Scientist: The target is a DUF600 domain-containing protein from an unclassified Massilia, with this sequence: MNQTMSEEFYQKIGSEALSWVEDYGGKMLVYAELDDGFIAASMVYESKTPGEATFKFCPSELQDVITSFWENWNKTAGNKTWKVLIYLINSDDFSIDLIYPDQIDPNETATDRRTRIFKSHFPSSRIDYSDPELDDDN

The starting binder is a nanobody: QVQLQESGGGLVQPGGSLRLSCAASGTILFLGRMGWYRQAPGKERELVASIAFTGRIEYAESVEGRFTISRDNVKNTLYLQMNSLKPEDTAMYYCRDDRRDSWGQGTQVTVSS

This is the structural model for those sequences.
């Protein structure tokens, strides 16, 4: 029951994330941190050029899908509220990690946590942190 | 526990066409690579076509240009359009979910000369 609904969101998050990248080389990580009324989401993806990766903030469309997942998760009886989503697409597969508040080091800032996670998954890539693109809210 | 159900097989003359479908209920098929495999009597099961979670498609050389794999995420259904069929395409065709290592029961395609 909840498993099927969760799988629908896993598919939607992956499809939406892939729709926002053009020079995709086969690896992408979406990092999202949530609280009541708050989402901070960003992503890193490898380009087709080996050793190059791009950071960008997640478009509002992707943030909306992730927020919907978090809200539906919280409405499901028995679910513990998670704080961080790590969604990895690697070659032909995806994986998802949900990080709960008791797994978070209170002395680590959100920015440091995000950076550590990106570097751990992209150890051989130079990540381009240039100015993020601005998406129009149409 | 995933039950994949193939349909669309049958008897067809050389040069004909068939469209195979593979569906499941109670699970989302397109969380991993999905594929069509075939096995003729006395031969090993071989990949015909597959489509990755990301949408990337692979074809066996023997079916290039004649077969088209596709998927419909809303209907949760995998398809194989087979055109210009040849007698050597005669086989049992299986749908496979790579992520769950699950197979359907198969649908027979027979191309008689």
């Amino acid at each position: 029951m909840n498993q099927t609904m969760s799988e629908e969101f896993y598919q939607k998050i992956g499809s939406e994330a892939l729709s926002w990248v053009e020079d995709y080389g086969g690896k992408m990580l979406v990092y999202a941190e949530l609280d009541d009324g708050f989402i901070a989401a960003s992503m890193v993806y490898e380009s087709k050029t080996p050793g190059e990766a791009t950071f960008k903030f997640c478009p509002s469309e992707l943030q909306d899908v992730i927020t919907s997942f978090w809200e539906n998760w919280n409405k499901t009886a028995g679910n513990k509220t998670w704080k961080v989503l790590i969604y990895l697409i690697n070659s032909d597969d995806f994986s998802i990690d949900l990080i709960y508040p008791d797994q978070i080091d209170p002395n680590e800032t959100a920015t440091d946590r995000r950076t550590r996670i990106f570097k751990s998954h992209f150890p051989s890539s130079r990540i381009d942190y240039s100015d993020p693109e601005l998406d129009d809210d149409n | 526990q995933v039950q994949l159900q193939e349909s669309g097989g049958g008897l067809v003359q050389p040069g004909g066409s068939l469209r195979l479908s593979c569906a499941a209920s109670g699970t989302i098929l397109f969380l991993g690579r999905m594929g069509w495999y075939r096995q003729a009597p006395g031969k090993e099961r071989e990949l015909v076509a597959s489509i990755a979670f990301t949408g990337r498609i692979e074809y066996a050389e023997s079916v290039e240009g004649r077969f088209t794999i596709s998927r419909d995420n809303v209907k949760n259904t995998l398809y194989l359009q087979m055109n210009s069929l040849k007698p050597e395409d005669t086989a049992m065709y299986y749908c496979r979910d790579d992520r769950r290592d699950s197979w359907g029961q198969g649908t027979q395609v027979t191309v008689s000369s």

Where do they meet?

Colleague: Numbering sequentially along each chain, without an antibody scheme, the site spans target helix residues from T4 to L18 and a neighboring stretch of strands and loop from Y87 to F94. The complexes are models, so every binding outcome is a prediction rather than a measurement.

In the binder's CDR1 loop, I28 lies against target E7 and E8, and L31 nestles among E7, Y10, Q11 and F94. In CDR2, A52 meets target D92, F53 covers G14, I89 and F94, and T54 touches L18. Framework N73 rests on target Q11. Salt bridges join binder R33 to target D92, and R100 in CDR3 to target E7.

Scientist: Take that as the parent, meaning the best design so far, against which each mutant is compared. What does T27R+T54K do?

Colleague: The modelled interaction gets weaker. Binder T27 only grazes target E7 in the parent, while T54 sits against L18. Both become long, positive residues, and the mutant cannot be placed reliably on the target. Adding positive charge near an acidic site is evidently no guarantee of a predicted gain.

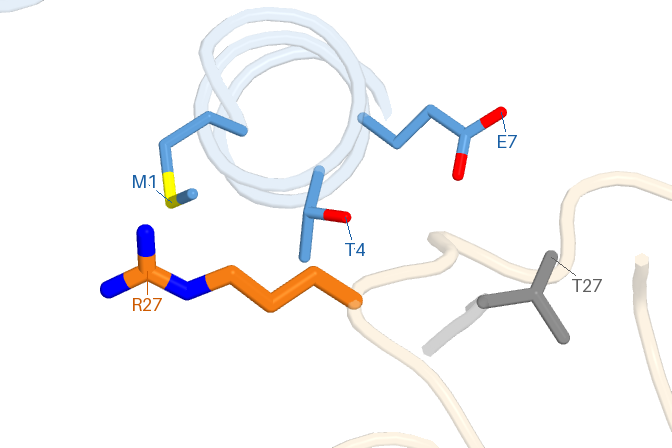
T27R is overlaid on the parent's pose, with the old side chain gray, the new one orange, and target M1, T4 and E7 blue. Throughout, dashed lines are the polar contacts of just the one model drawn; the discussion ignores those that don't recur across predictions.

Scientist: What about T54S+R99F?

Colleague: It comes out behind in the prediction, with no dependable pose. Serine keeps the hydroxyl of T54 but lacks its methyl group, which may matter against the greasy target L18. However, CDR3 also loses the charge of R99, which brushes target F94, so either edit could be responsible.

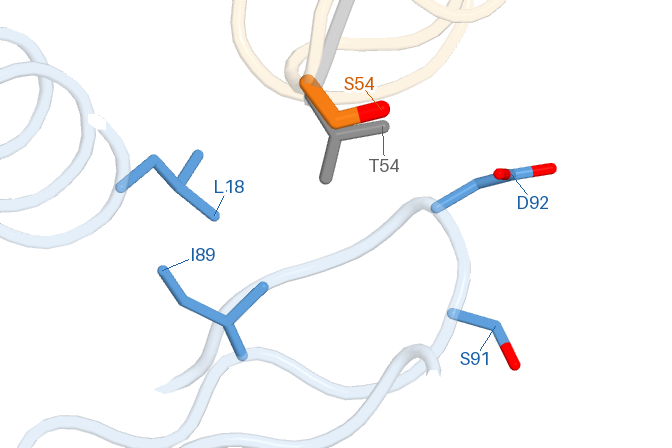
T54S is laid onto the parent's pose beside target L18, I89, S91 and D92.

Scientist: And I28Y+T54R?

Colleague: The calculation disfavors it. A broad ring replaces the isoleucine lying along target E7 and E8, and a long charged chain replaces the threonine at target L18. Crowding is plausible at either spot, but the binder's placement is too uncertain to show it.

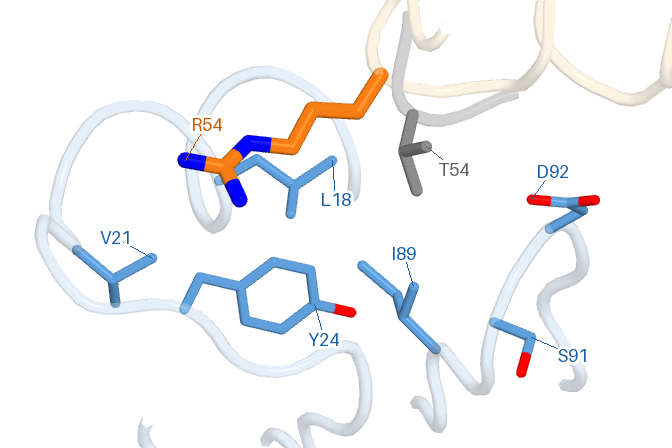
T54R is superimposed on the parent's pose near target L18, V21, I89 and D92.

Scientist: How does I28N+F30Y fare?

Colleague: That is a predicted loss, and the starting design remains the parent. Asparagine puts a polar amide where I28 offers hydrocarbon to the stems of target E7 and E8. Tyrosine adds a hydroxyl to F30, which hardly reaches target Q11. Lost packing at 28 is a reasonable guess, though no trustworthy pose emerges to confirm it.

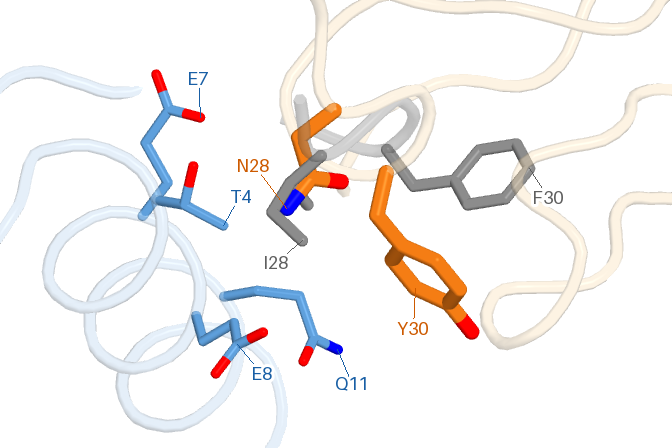
I28N and F30Y appear with target T4, E7, E8 and Q11.

Scientist: What happens with I28V+R100H?

Colleague: The modelled interaction gets stronger, and this mutant becomes the parent. Valine stays branched and nonpolar but is a carbon smaller, and it lies against target E7 and Q11 where isoleucine meets E7 and E8. H100 gives up the arginine's salt bridge to target E7 and finds no lasting partner. That bridge is therefore dispensable here. Valine may fit the helix better, but the edits arrive together and share the credit.

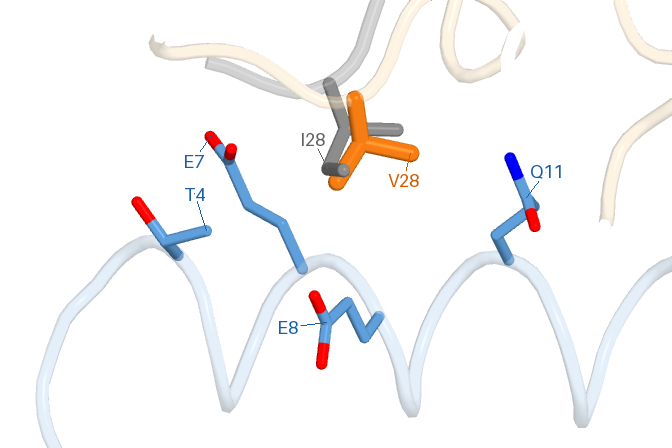
I28V is shown beside target T4, E7, E8 and Q11.

Scientist: On that parent, what does L31Y+R99S do?

Colleague: It is predicted to be very damaging, leaving no clear binding arrangement. Binder L31 sits among target E7, Y10, Q11 and F94, where helix meets strand, and a larger ring with a polar tip may not fit there. R99 only skims target F94, which makes L31Y the likelier culprit, although serine also removes a charge.

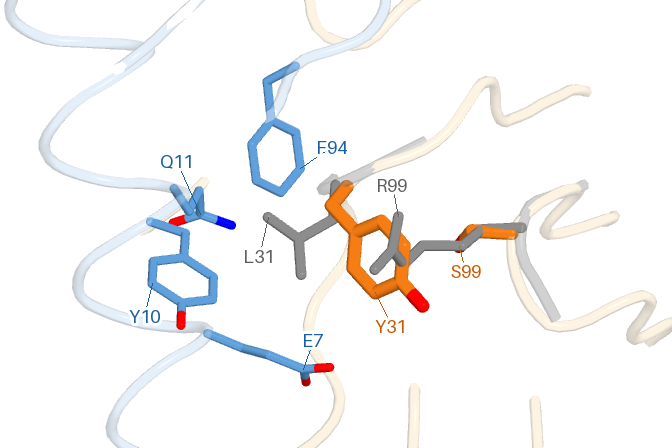
L31Y and R99S are overlaid on the parent's pose with target E7, Y10, Q11 and F94.

Scientist: What about F53I+T54R, both in CDR2?

Colleague: The pair falls behind in the prediction. In this parent, F53 lies on target I89 and F94, while T54 touches target L18 and D92 and hydrogen-bonds to the latter. Isoleucine is hydrophobic but lacks a flat aromatic face, and arginine is unlikely to reproduce threonine's short-reach bond. Both explanations are inferences, since the mutant's pose is unresolved.

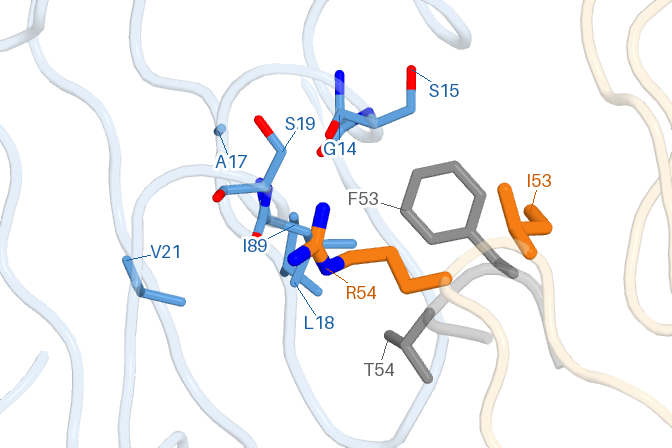
F53I and T54R are laid onto the parent's pose near target G14, S15, L18 and I89.

Scientist: And V28T+T54R?

Colleague: A large predicted loss, with no credible placement. Threonine has nearly valine's shape but brings a hydroxyl into the contact with target E7 and Q11. Arginine again removes the threonine that meets target L18 and D92. Every mutant that alters T54 has lost ground, which suggests it suits that spot, though it never changes alone.

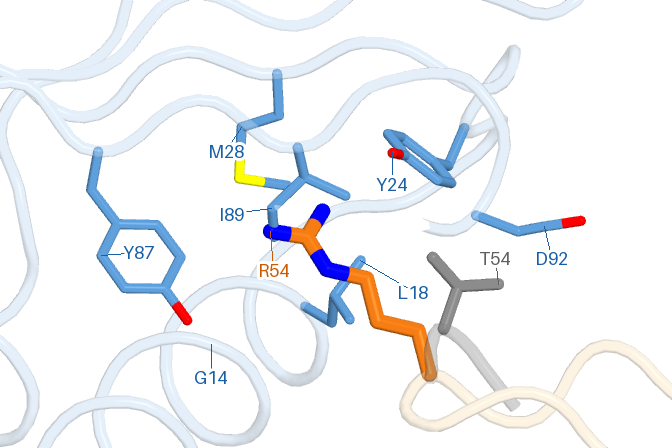
T54R is set on the parent's pose among target L18, Y24, Y87, I89 and D92.

Scientist: How does T27A+F53Y come out?

Colleague: It is disfavored by the calculation. Alanine removes a hydroxyl at the fringe of target E7, while tyrosine adds one to the ring lying on target I89 and F94. Burying a hydroxyl without a partner is costly and could explain the result, but the model gives no firm view of the new contacts.

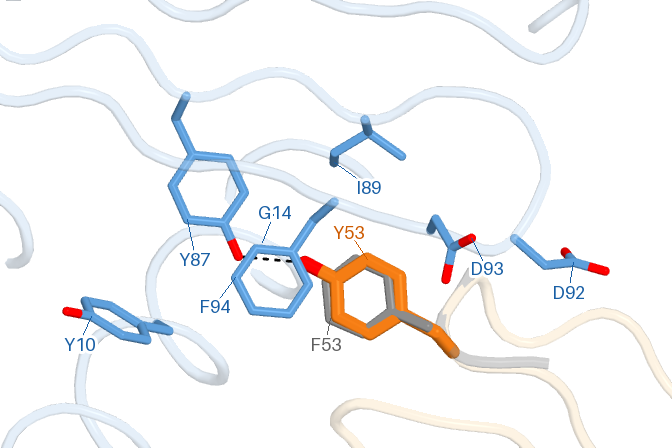
F53Y is shown with target residues including G14, I89, D92 and F94.

Scientist: What does L29I+A52Y give?

Colleague: A predicted gain, so both edits carry forward. Y52 rests on target D92 as alanine does, but has much more surface to offer. In CDR1, I29 just reaches target Q11, where leucine has no consistent contact.

The surroundings shift too. Binder T27 gains a hydrogen bond to target E7, R99 a salt bridge to E7, and the F30 backbone a hydrogen bond to Q11. Meanwhile, binder R33 loses its bridge to D92, and T54 its contact with L18. The benefit may come from this overall reseating, and neither edit can claim it alone.

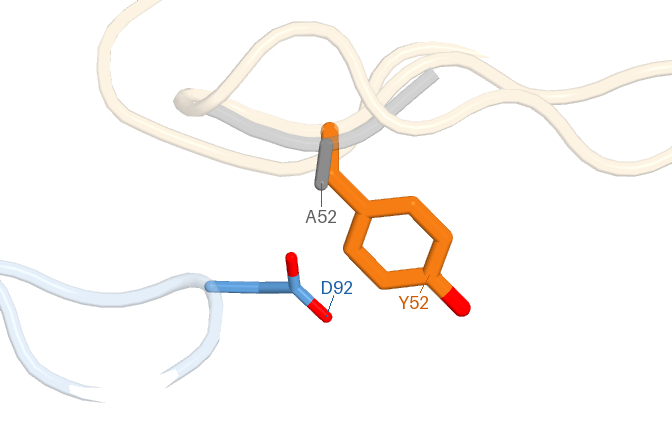
A52Y appears next to target D92.

Scientist: From there, what about R99W+H100R?

Colleague: The modelled interaction gets much weaker. Tryptophan removes the salt bridge from binder R99 to target E7, and arginine replaces a histidine that lightly touches E7. Although R100 bridges to E7 in the starting design, restoring it here yields no convincing pose. Shifting the positive charge one place along CDR3 is apparently not an even trade.

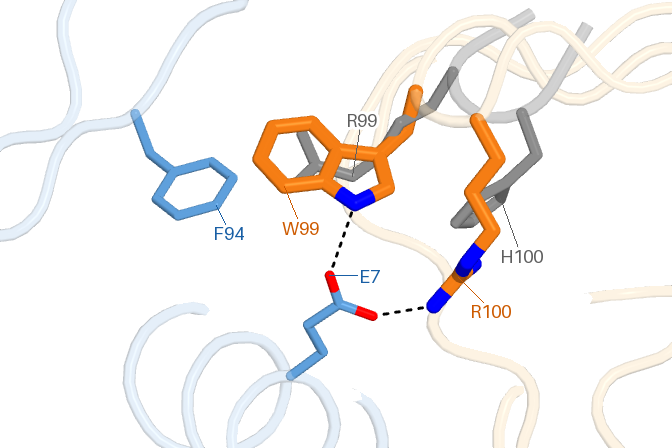
R99W and H100R are drawn with target E7 and F94.

Scientist: And T27V+Y52D?

Colleague: That lands far behind in the prediction. Valine lacks the hydroxyl that lets a threonine side chain hydrogen-bond, and T27 bonds to target E7 in the parent. Aspartate at 52 would replace the ring on target D92 with a like charge. A lost bond and repulsion are both plausible, though the mutant's geometry remains undetermined.

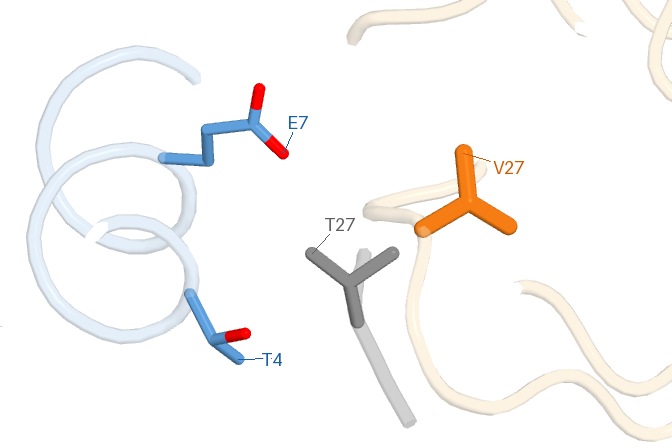
T27V is superimposed on the parent's pose beside target T4 and E7.

Scientist: What happens with I29L+R99W?

Colleague: It is predicted to be tolerated, coming out about level, and the parent stays. Leucine grazes target Q11 just as isoleucine does. W99 trades the salt bridge for a hydrogen bond to target E7 and leans on F94. Binder T54 regains target L18 and H100 bonds to E7, while the F30 backbone loses its bond to Q11.

So position 99 can accept an aromatic ring. That points toward H100R, or the combination, as the trouble in R99W+H100R, although these mutants also differ at 29.

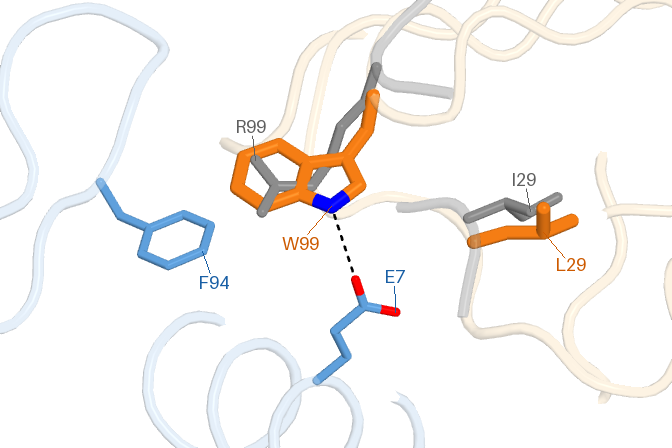
R99W and I29L are shown with target E7 and F94.

Scientist: How about G26Q+L31Y in CDR1?

Colleague: The calculation strongly disfavors it and settles on no reliable pose. Binder G26 sits at the edge of target T4, and glutamine adds bulk while restricting the backbone. Tyrosine again replaces the leucine among target E7, Y10, Q11 and F94. A large loss with a different companion edit strengthens the suspicion that this space does not suit tyrosine.

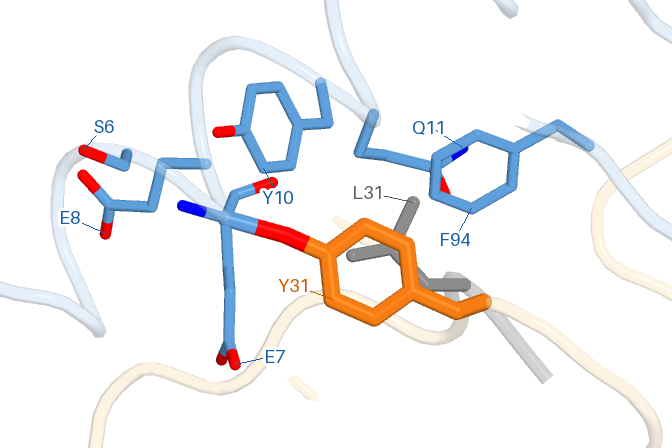
L31Y appears among target residues including E7, Y10, Q11 and F94.

Scientist: What does F30G+R99Y do?

Colleague: It comes out ahead in the prediction and becomes the parent. Y99 gives up the salt bridge to target E7 and lies against F94, pairing aromatic side chains. G30 has no persistent contact, but the backbone hydrogen bond to target Q11 passes from binder residue 30 to I29. Binder T54 also recovers target L18, and H100 hydrogen-bonds to E7.

Glycine may let CDR1 relax while tyrosine extends the hydrophobic contact. Since tryptophan also reaches F94 without a net gain, a ring at 99 may not be the whole explanation.

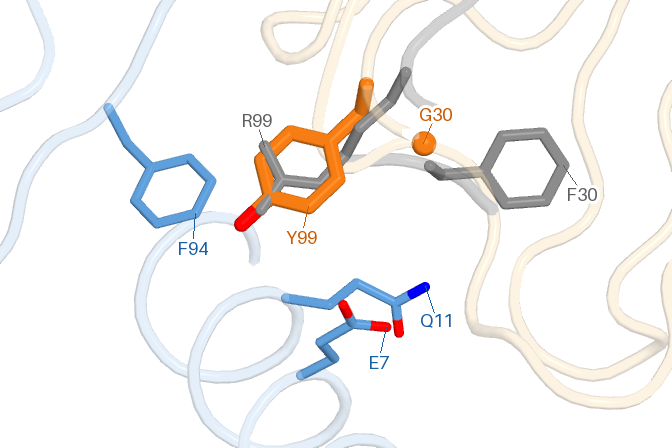
R99Y and F30G are drawn with target E7, Q11 and F94.

Scientist: And G26S+L31Q?

Colleague: The predicted loss is large, and the binder's position becomes uncertain. Serine is a small addition near target T4, though it could constrain the loop. Glutamine is close to leucine in size but carries a polar amide toward target Y10 and F94. Together with the tyrosine mutants, this suggests that position 31 needs both leucine's shape and its nonpolar character.

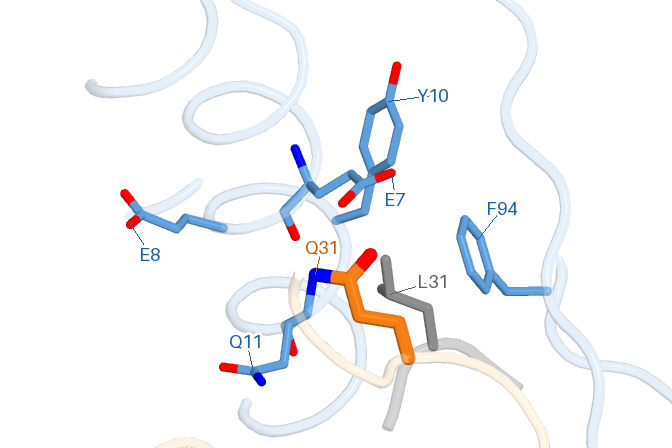
L31Q is laid onto the parent's pose with target E7, E8, Y10, Q11 and F94.

Scientist: What about Y52R+Y99V?

Colleague: It is predicted to be highly damaging, so the parent stands. Valine is probably too short to replace the ring on target F94. Arginine could in principle pair with target D92, but it sacrifices the tyrosine resting there, and no well-defined pose supports such a bridge. The two effects cannot be separated.

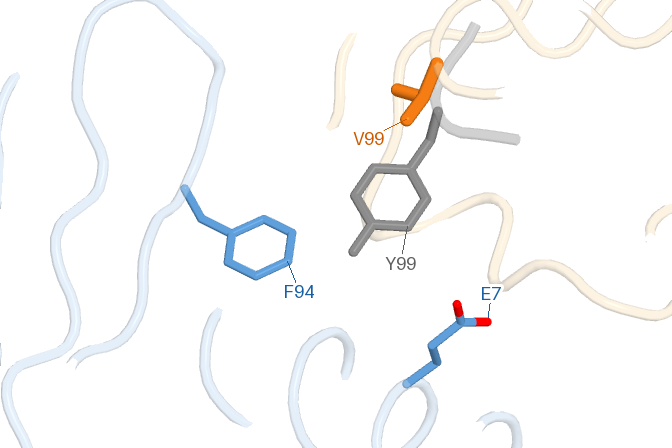
Y99V is overlaid on the parent's pose near target E7 and F94.

Scientist: Which design is best overall?

Colleague: The one carrying I28V+L29I+F30G+A52Y+R99Y+R100H. It comes out far ahead of the start in the prediction, with moderate confidence in its modelled interface. Its sequence is: QVQLQESGGGLVQPGGSLRLSCAASGTVIGLGRMGWYRQAPGKERELVASIYFTGRIEYAESVEGRFTISRDNVKNTLYLQMNSLKPEDTAMYYCRDDYHDSWGQGTQVTVSS

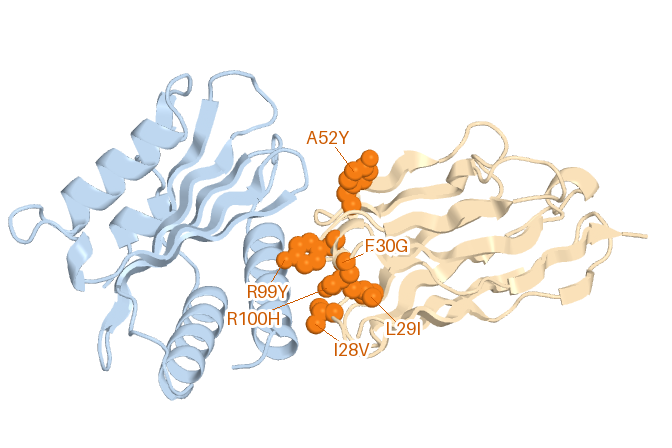
The final complex is shown with the target pale blue, the binder pale orange, and side chains that differ from the start as orange spheres.

Scientist: So what does this target want from a binder?

Colleague: The predictions favor a nonpolar center: binder L31 against target Y10 and F94, F53 over G14, I89 and F94, and a compact, branched V28 along E7, E8 and Q11. They also favor tyrosines at binder 52 and 99, resting on target D92 and F94 respectively.

Around that center, the favored design makes specific polar contacts. Binder T54 touches target L18 while hydrogen-bonding to D92, and R56 forms a salt bridge with that same aspartate. Binder H100 bonds to target E7, while the I29 backbone bonds to Q11 and N73 rests against it, with glycine accepted at 30.

The calculations disfavor mutants with bulky or polar replacements at 28 and 31, substitutes for F53 or T54, or a charge at 52. Because the edits come in pairs, these preferences are inferences. Despite the acidic site, every mutant that introduces arginine or lysine falls behind, and each predicted gain gives up a salt bridge, so the predictions appear to favor close fit over added charge.